Side-chain replacements in a minibinder against arsenate reductase

The chemical problem at this site on arsenate reductase from Pseudomonadota is that it offers little hydrophobic surface. Its loops and helices present mostly lysines, arginines and small polar groups, and a binder has to compensate for the water it strips from them. All structures and binding outcomes here were computational estimates, and none was measured.

Target sequence: MELFGIKNCNTVKKAQDWLKLNKIDFNFIDVKKDLTSEHLNQWFQNLPSDLNPLMFVNQRGITWRNLADSDKQLINSNKGIIELILQKPSLMKRPVLVGNKNVVLLGYDEEKYQKEFT

Starting binder, 64 residues: QSIEERAEDRLMEMLIEEVRREMPSEQATLEEIYDYVDGKAESMMKTKAGRRIIRRLERLVRRQ

Backbone model:
């Protein structure tokens, strides 16, 4: 299991603590340093049916609010979403829980984490 | 810009001010502040208390 996120983020810490408490091994991946286009392409090609690429962009935060309008238009295509997230990793919703190179869960929700591992 | 979006902007401004007051003596970069604020706001929006704050801000913004 890999957990993709940003250090010093409240939801990422909650997910890390939950996984540790439940004795689930994982590697933390800092999206500002180690996220690649290969990760995002693999994820977007094999998403669970309830997820789509646009859901990975946090449009309700200060990072989105401060984007130039031309950058905001990148969300109109999957290629543009990948480019935007790689340019501004802070826009990606976090954490992203990954198993076997595919997204298992987007964001932190204790009930969803319990369902996945019980 | 909708009333909800204006209220969320006001919330982000309030959280930025709160975080700047609480940051350690090391200066945090603007990006680090935004990352912390974005995470805190997302967590608040999932709670009853956070949603009440947003509804209060919506009423304030509507009157302006």
């Amino acid at each position: 299991m890999e957990l993709f996120g940003i250090k010093n983020c409240n939801t990422v810490k909650k997910a890390q603590d939950w996984l540790k408490l439940n004795k689930i091994d994982f590697n933390f991946i800092d999206v500002k340093k180690d996220l690649t286009s290969e990760h995002l392409n693999q994820w977007f090609q094999n998403l669970p049916s309830d997820l789509n690429p646009l859901m990975f962009v946090n449009q309700r935060g200060i990072t989105w609010r401060n984007l130039a309008d031309s950058d905001k238009q990148l969300i109109n295509s999957n290629k543009g979403i990948i480019e935007l997230i790689l340019q501004k990793p802070s826009l990606m919703k976090r954490p992203v829980l990954v198993g076997n190179k595919n997204v298992v869960l987007l964001g932190y929700d204790e009930e969803k984490y319990q369902k996945e591992f019980t | 810009q909708s009333i909800e979006e204006r209220a969320e902007d006001r919330l982000m401004e309030m959280l930025i001010e709160e975080v700047r007051r609480e940051m350690p003596s090391e200066q945090a970069t603007l990006e680090e502040i935004y990352d912390y604020v974005d995470g805190k706001a997302e967590s608040m929006m999932k709670t009853k208390a956070g949603r009440r704050i947003i509804r209060r801000l919506e009423r304030l913004v509507r009157r302006q």

Each mutant was compared with the parent sequence, meaning the best design up to that point. The starting binder had no reliable modelled placement on the target.

The first mutant changed Asp38 to Pro in the binder's second helix, where no contacts could yet be assigned. Against the target, this made for a worse predicted binder, still without a reliable placement. Proline lacks a backbone amide hydrogen and may have disturbed the helix.

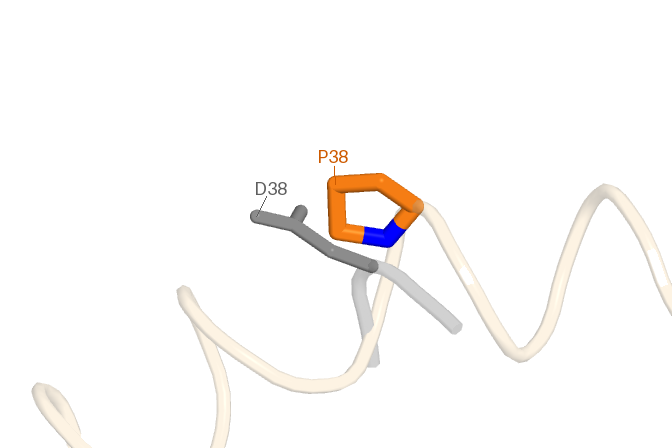
Asp38 to Pro, with no target residue near enough to draw; close-ups show the old side chain gray, the new one orange and target residues blue. Only one of the repeated predictions is pictured each time, with dashes for its possible hydrogen bonds; the text goes by what most predictions agree on, which may be fewer bonds.

Tyr34 to Trp enlarged an aromatic residue in the same helix, also without assignable contacts. The replacement was predicted to be detrimental to binding. The complex remained too uncertain to say why.

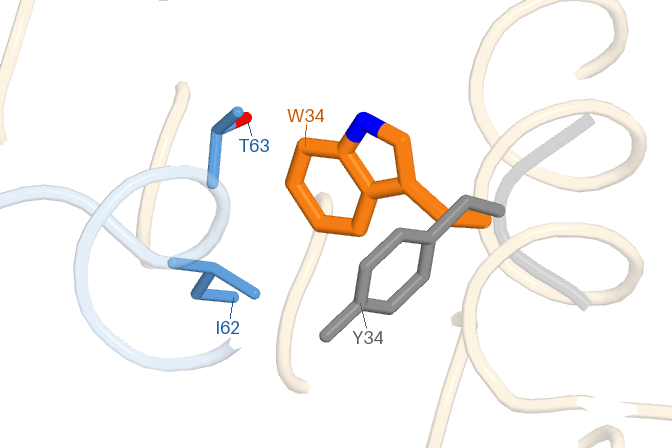
Tyr34 to Trp, with target Ile62 and Thr63.

Tyr36 to Arg put a positive charge on that helix, again at a position with no established partner. This variant showed poorer predicted binding and no dependable placement. Extra positive charge may have been unwelcome near a basic site.

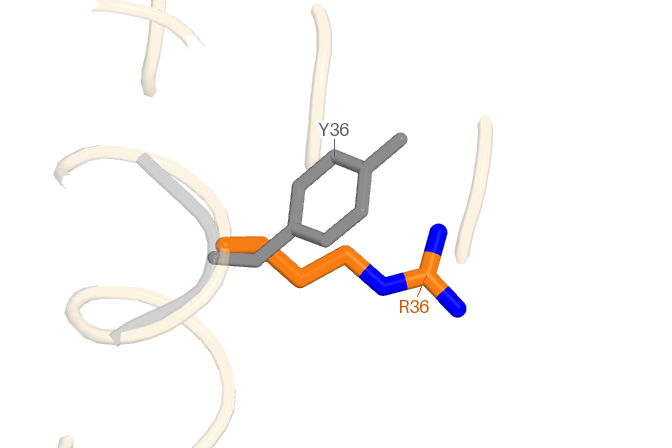
Tyr36 to Arg, with no target residue near enough to draw.

The next mutant combined Ala28 to Met, in a binder loop, with Tyr36 to Ile; neither original residue had defined contacts. Per the model, the pair probably boosted affinity, and it became the parent sequence. A credible complex now appeared, with Ile36 resting against target Asn8 and Met28 making no consistent contact. Isoleucine may have fitted better than tyrosine, but neither replacement was tested alone.

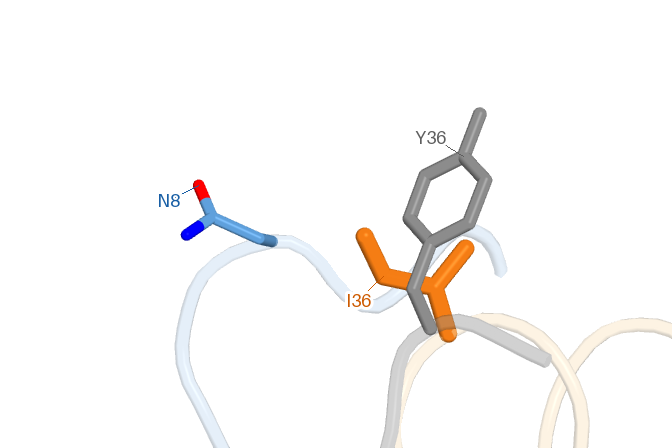
Tyr36 to Ile, with target Asn8.

Glu31 to Lys reversed a second-helix charge that had formed a salt bridge with target Lys32. In this binder, it sharply reduced predicted binding. The model could no longer place the binder reliably, plausibly because attraction had become repulsion.

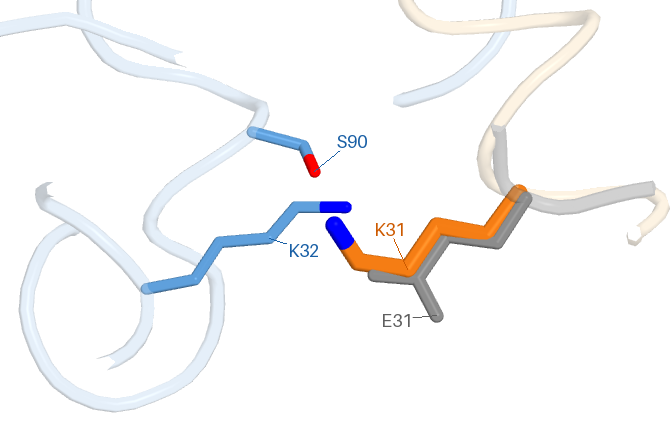
Glu31 to Lys, with target Lys32 and Ser90.

Glu8 to Trp, in the first helix, came with Glu42 to Gln, in the second. Glu8 had formed a salt bridge with target Arg60, and Glu42 had lain against target Lys93. Edited this way, the binder was expected to bind far less strongly. No trustworthy complex remained. Both replacements removed an acid beside a basic residue, so either could have been responsible.

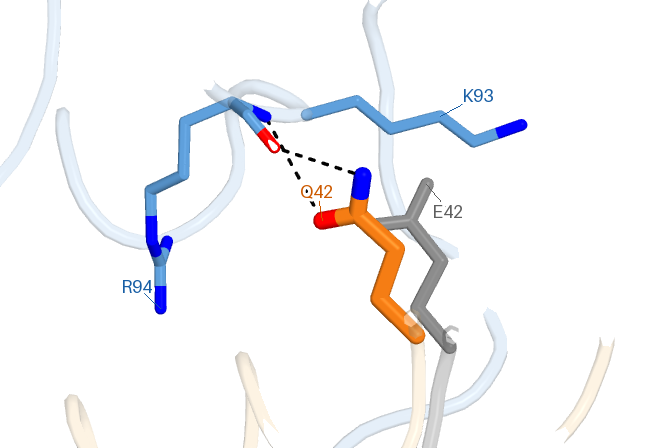
Glu42 to Gln, with target Lys93 and Arg94.

Glu42 to Tyr then changed that neighbor of target Lys93 alone. It made for a much worse predicted binder, with no settled placement. Lost negative charge, the bulky ring, or both could explain this.

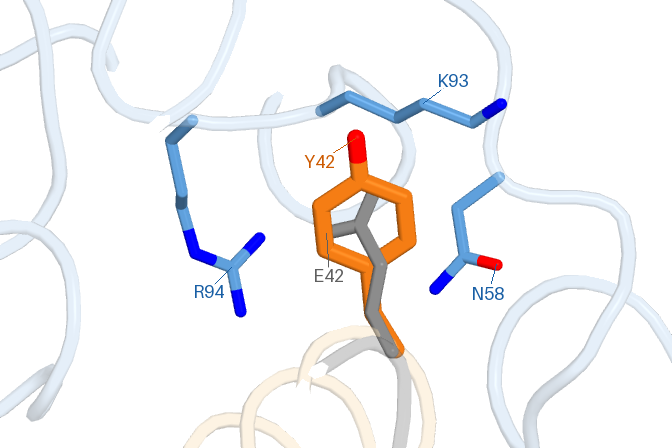
Glu42 to Tyr, with target Asn58, Lys93 and Arg94.

Met45 to Gln altered a second-helix residue lying against target Arg60. It was predicted to benefit binding and was carried forward. Gln45 kept that contact, and a polar amide may have suited the arginine better. Elsewhere, binder Glu8 now leaned on target Arg65, while binder Asp38 gained a backbone hydrogen bond with target Asn58 and contact with Thr63, suggesting a slightly closer fit.

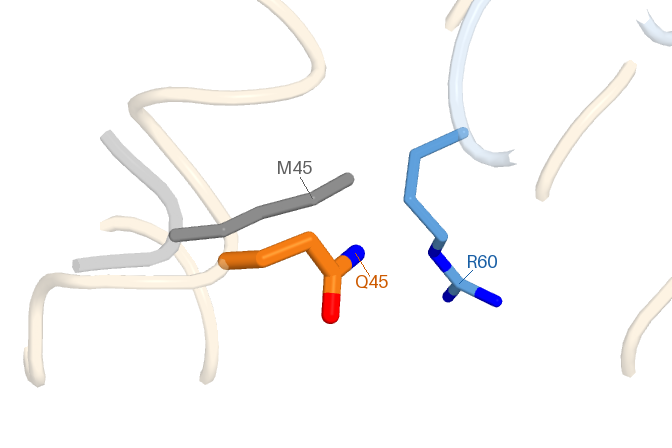
Met45 to Gln, with target Arg60.

Glu8 to Gln was paired with Ala41 to Asp. Glu8 had formed salt bridges with target Arg60 and Arg65, while Ala41, in the second helix, had only grazed target Arg60 and Gly61. This variant showed far poorer predicted binding and lost its defined placement. Losing the salt bridges was a likely cause, though Asp41 may also have fitted badly.

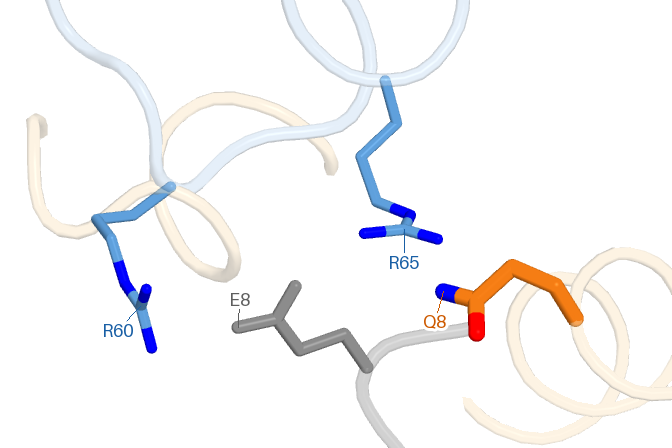
Glu8 to Gln, with target Arg60 and Arg65.

Glu31 to Gln kept the shape of the residue that touched and formed a salt bridge with target Lys32, but removed its charge. Per the model, this probably lowered affinity greatly, and the placement became unreliable. Since both lysine and glutamine fared badly here, the negative charge itself seemed to matter.

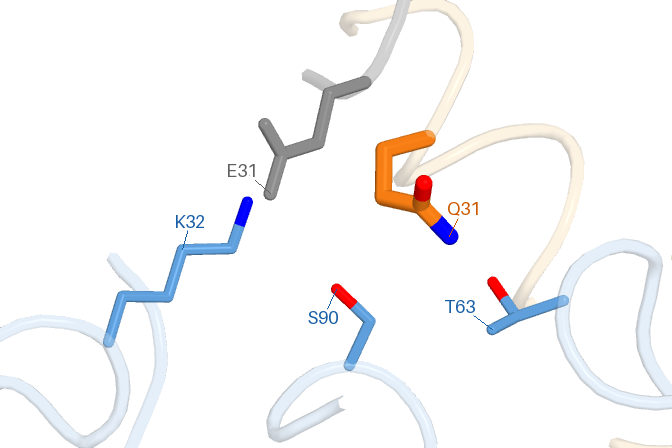
Glu31 to Gln, with target Lys32, Thr63 and Ser90.

Gly39 to Asp added a side chain where the second helix had just brushed target Arg94. This boosted predicted binding, and the mutant became the parent sequence. Asp39 sat against target Cys9 and Thr11, hydrogen bonding to the backbone of Asn10 and Thr11 and to the Thr11 side chain. Binder Glu42 also gained a salt bridge with target Lys93. Backbone amides are good partners for a carboxylate, which probably anchored the helix where glycine could not.

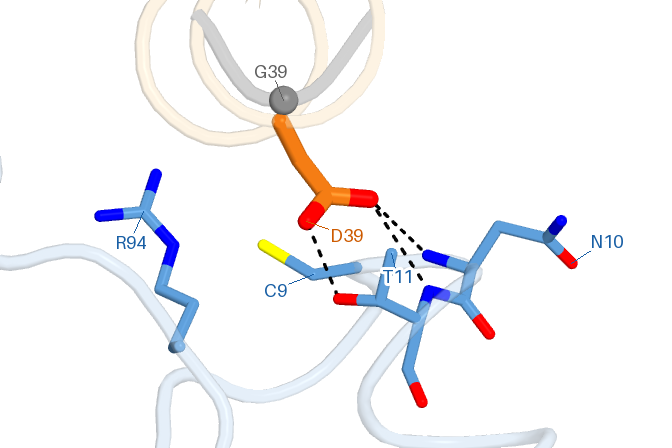
Gly39 to Asp, with target Cys9, Asn10, Thr11 and Arg94.

Glu4 to Arg reversed a first-helix charge that had no lasting target contact. With this replacement, the binder was expected to bind less strongly. Arg4 came close to target Arg60, suggesting repulsion. Binder Ile16 gained contact with target Ile62, but binder Asp38 no longer packed against Thr63.

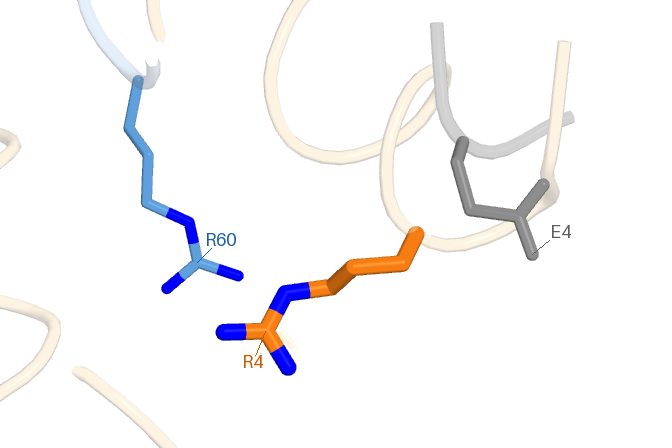
Glu4 to Arg, with target Arg60.

Glu18 to Gln neutralized another first-helix acid without a regular target partner. It left predicted binding essentially unchanged and was not kept. Gln18 had no partner either, so charge apparently mattered little at this position.

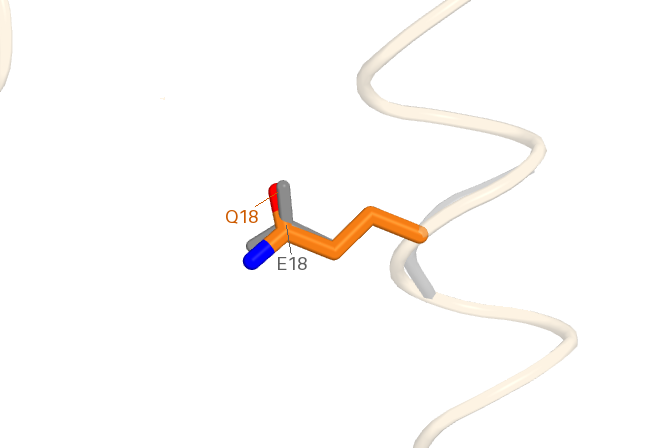
Glu18 to Gln, with no target residue near enough to draw.

Glu42 to Lys replaced a residue that now touched target Asn58 and Lys93 and formed a salt bridge with the latter. It was predicted to be highly detrimental, and no reliable complex emerged. Lysine facing lysine should repel, but the earlier tyrosine result suggested that simply losing the glutamate was also costly.

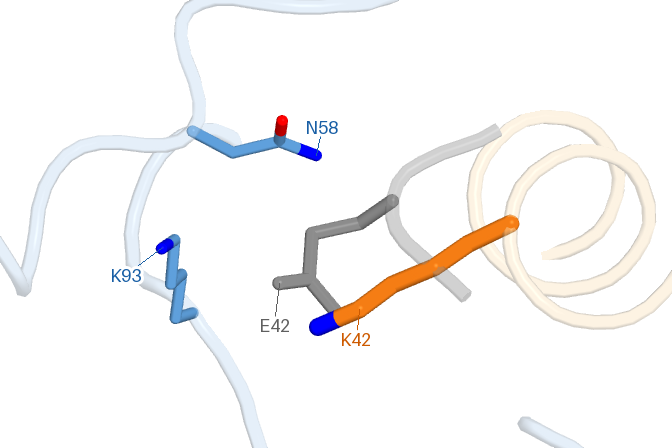
Glu42 to Lys, with target Asn58 and Lys93.

Ala41 to Ile enlarged the residue at the edge of target Arg60 and Gly61. This variant showed about the same predicted binding, so the parent sequence stayed. Ile41 pressed against Arg60, and binder Ile16 and Asp38 gained contact with target Ile62. However, the binder lost the packing of Glu31 on Lys32 and of Asp38 on Thr63, along with the salt bridge from Glu42 to Lys93. Gains and losses seemingly cancelled.

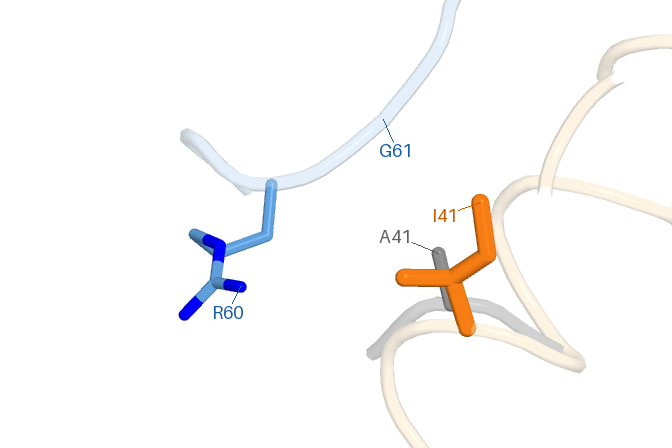
Ala41 to Ile, with target Arg60 and Gly61.

Asp38 to Lys changed a residue nestled against target Gly61 and Thr63. It had hydrogen bonded to the backbone of Ile62 and Thr63 and to the Thr63 side chain, besides its backbone hydrogen bond with Asn58. Per the model, the replacement probably lowered affinity severely, leaving no dependable placement. A lysine side chain cannot accept hydrogen bonds as aspartate does, a limitation shared by the proline tried earlier.

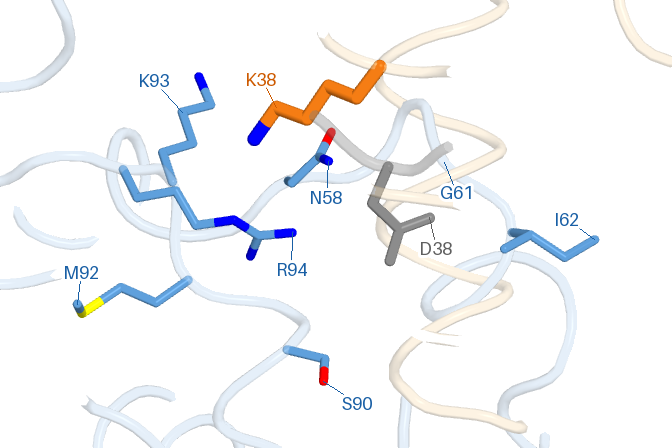
Asp38 to Lys, with target residues including Asn58, Gly61, Ile62, Lys93 and Arg94.

Met12 to Gln, in the first helix, came with Ser43 to Thr, in the second. Met12 had covered target Gly61 and Ile62, while Ser43 had skimmed target Thr11. Together they reduced predicted binding. Gln12 retained only the Ile62 contact, and Thr43 still skimmed Thr11. Binder Asp38 gained contact with Ile62 but lost its backbone hydrogen bond with Asn58 and its packing on Thr63, and binder Glu42 lost contact with Asn58. Weaker hydrophobic packing was a plausible cause, although the replacements were not separated.

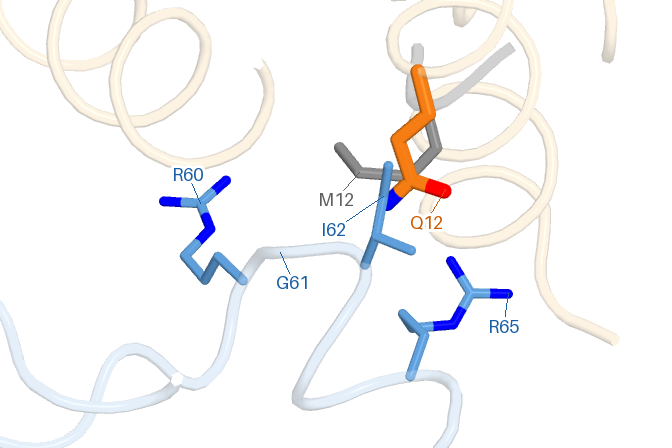
Met12 to Gln, with target Arg60, Gly61, Ile62 and Arg65.

The best design overall carried Ala28 to Met, Tyr36 to Ile, Met45 to Gln and Gly39 to Asp. Its predicted binding was far better than that of the start, with a confidently modelled interface.

Final binder: QSIEERAEDRLMEMLIEEVRREMPSEQMTLEEIYDIVDDKAESMQKTKAGRRIIRRLERLVRRQ

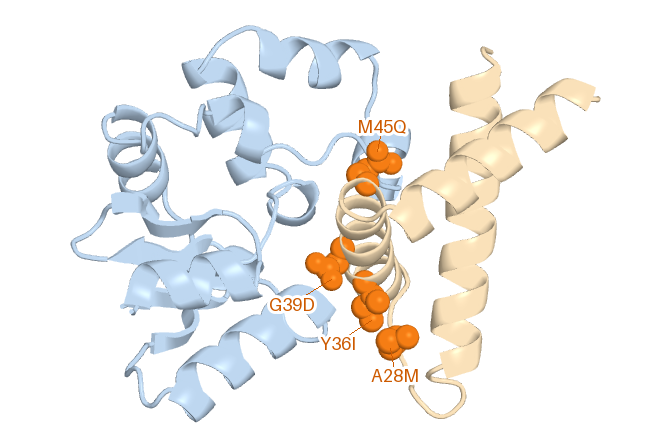
The final complex, with the target pale blue, the binder pale orange and side chains differing from the start as orange spheres.

For this target, the predictions favored well-placed acids on the binder, chiefly along its second helix. Glu31 paired with target Lys32 and Glu42 with Lys93, while the short carboxylates of Asp38 and Asp39 met the target backbone at Ile62 and Thr63 and at Asn10 and Thr11, respectively. Binder Asp35 with target Lys32, and binder Glu8 and Asp9 with the Arg60 and Arg65 region, added salt bridges, though none of these positions was varied alone.

Around those acids, the favored design covered target Ile62 with hydrophobic Met12, Tyr34 and Val37, and placed Ile36 against target Asn8 and polar Gln45 against Arg60. Extra bulk at binder position 41 brought no net predicted gain. The predictions argued against neutralizing or replacing the interface acids, putting proline in the contact helix, and adding positive charge near the target's lysines and arginines, even at a position that previously made no steady contact.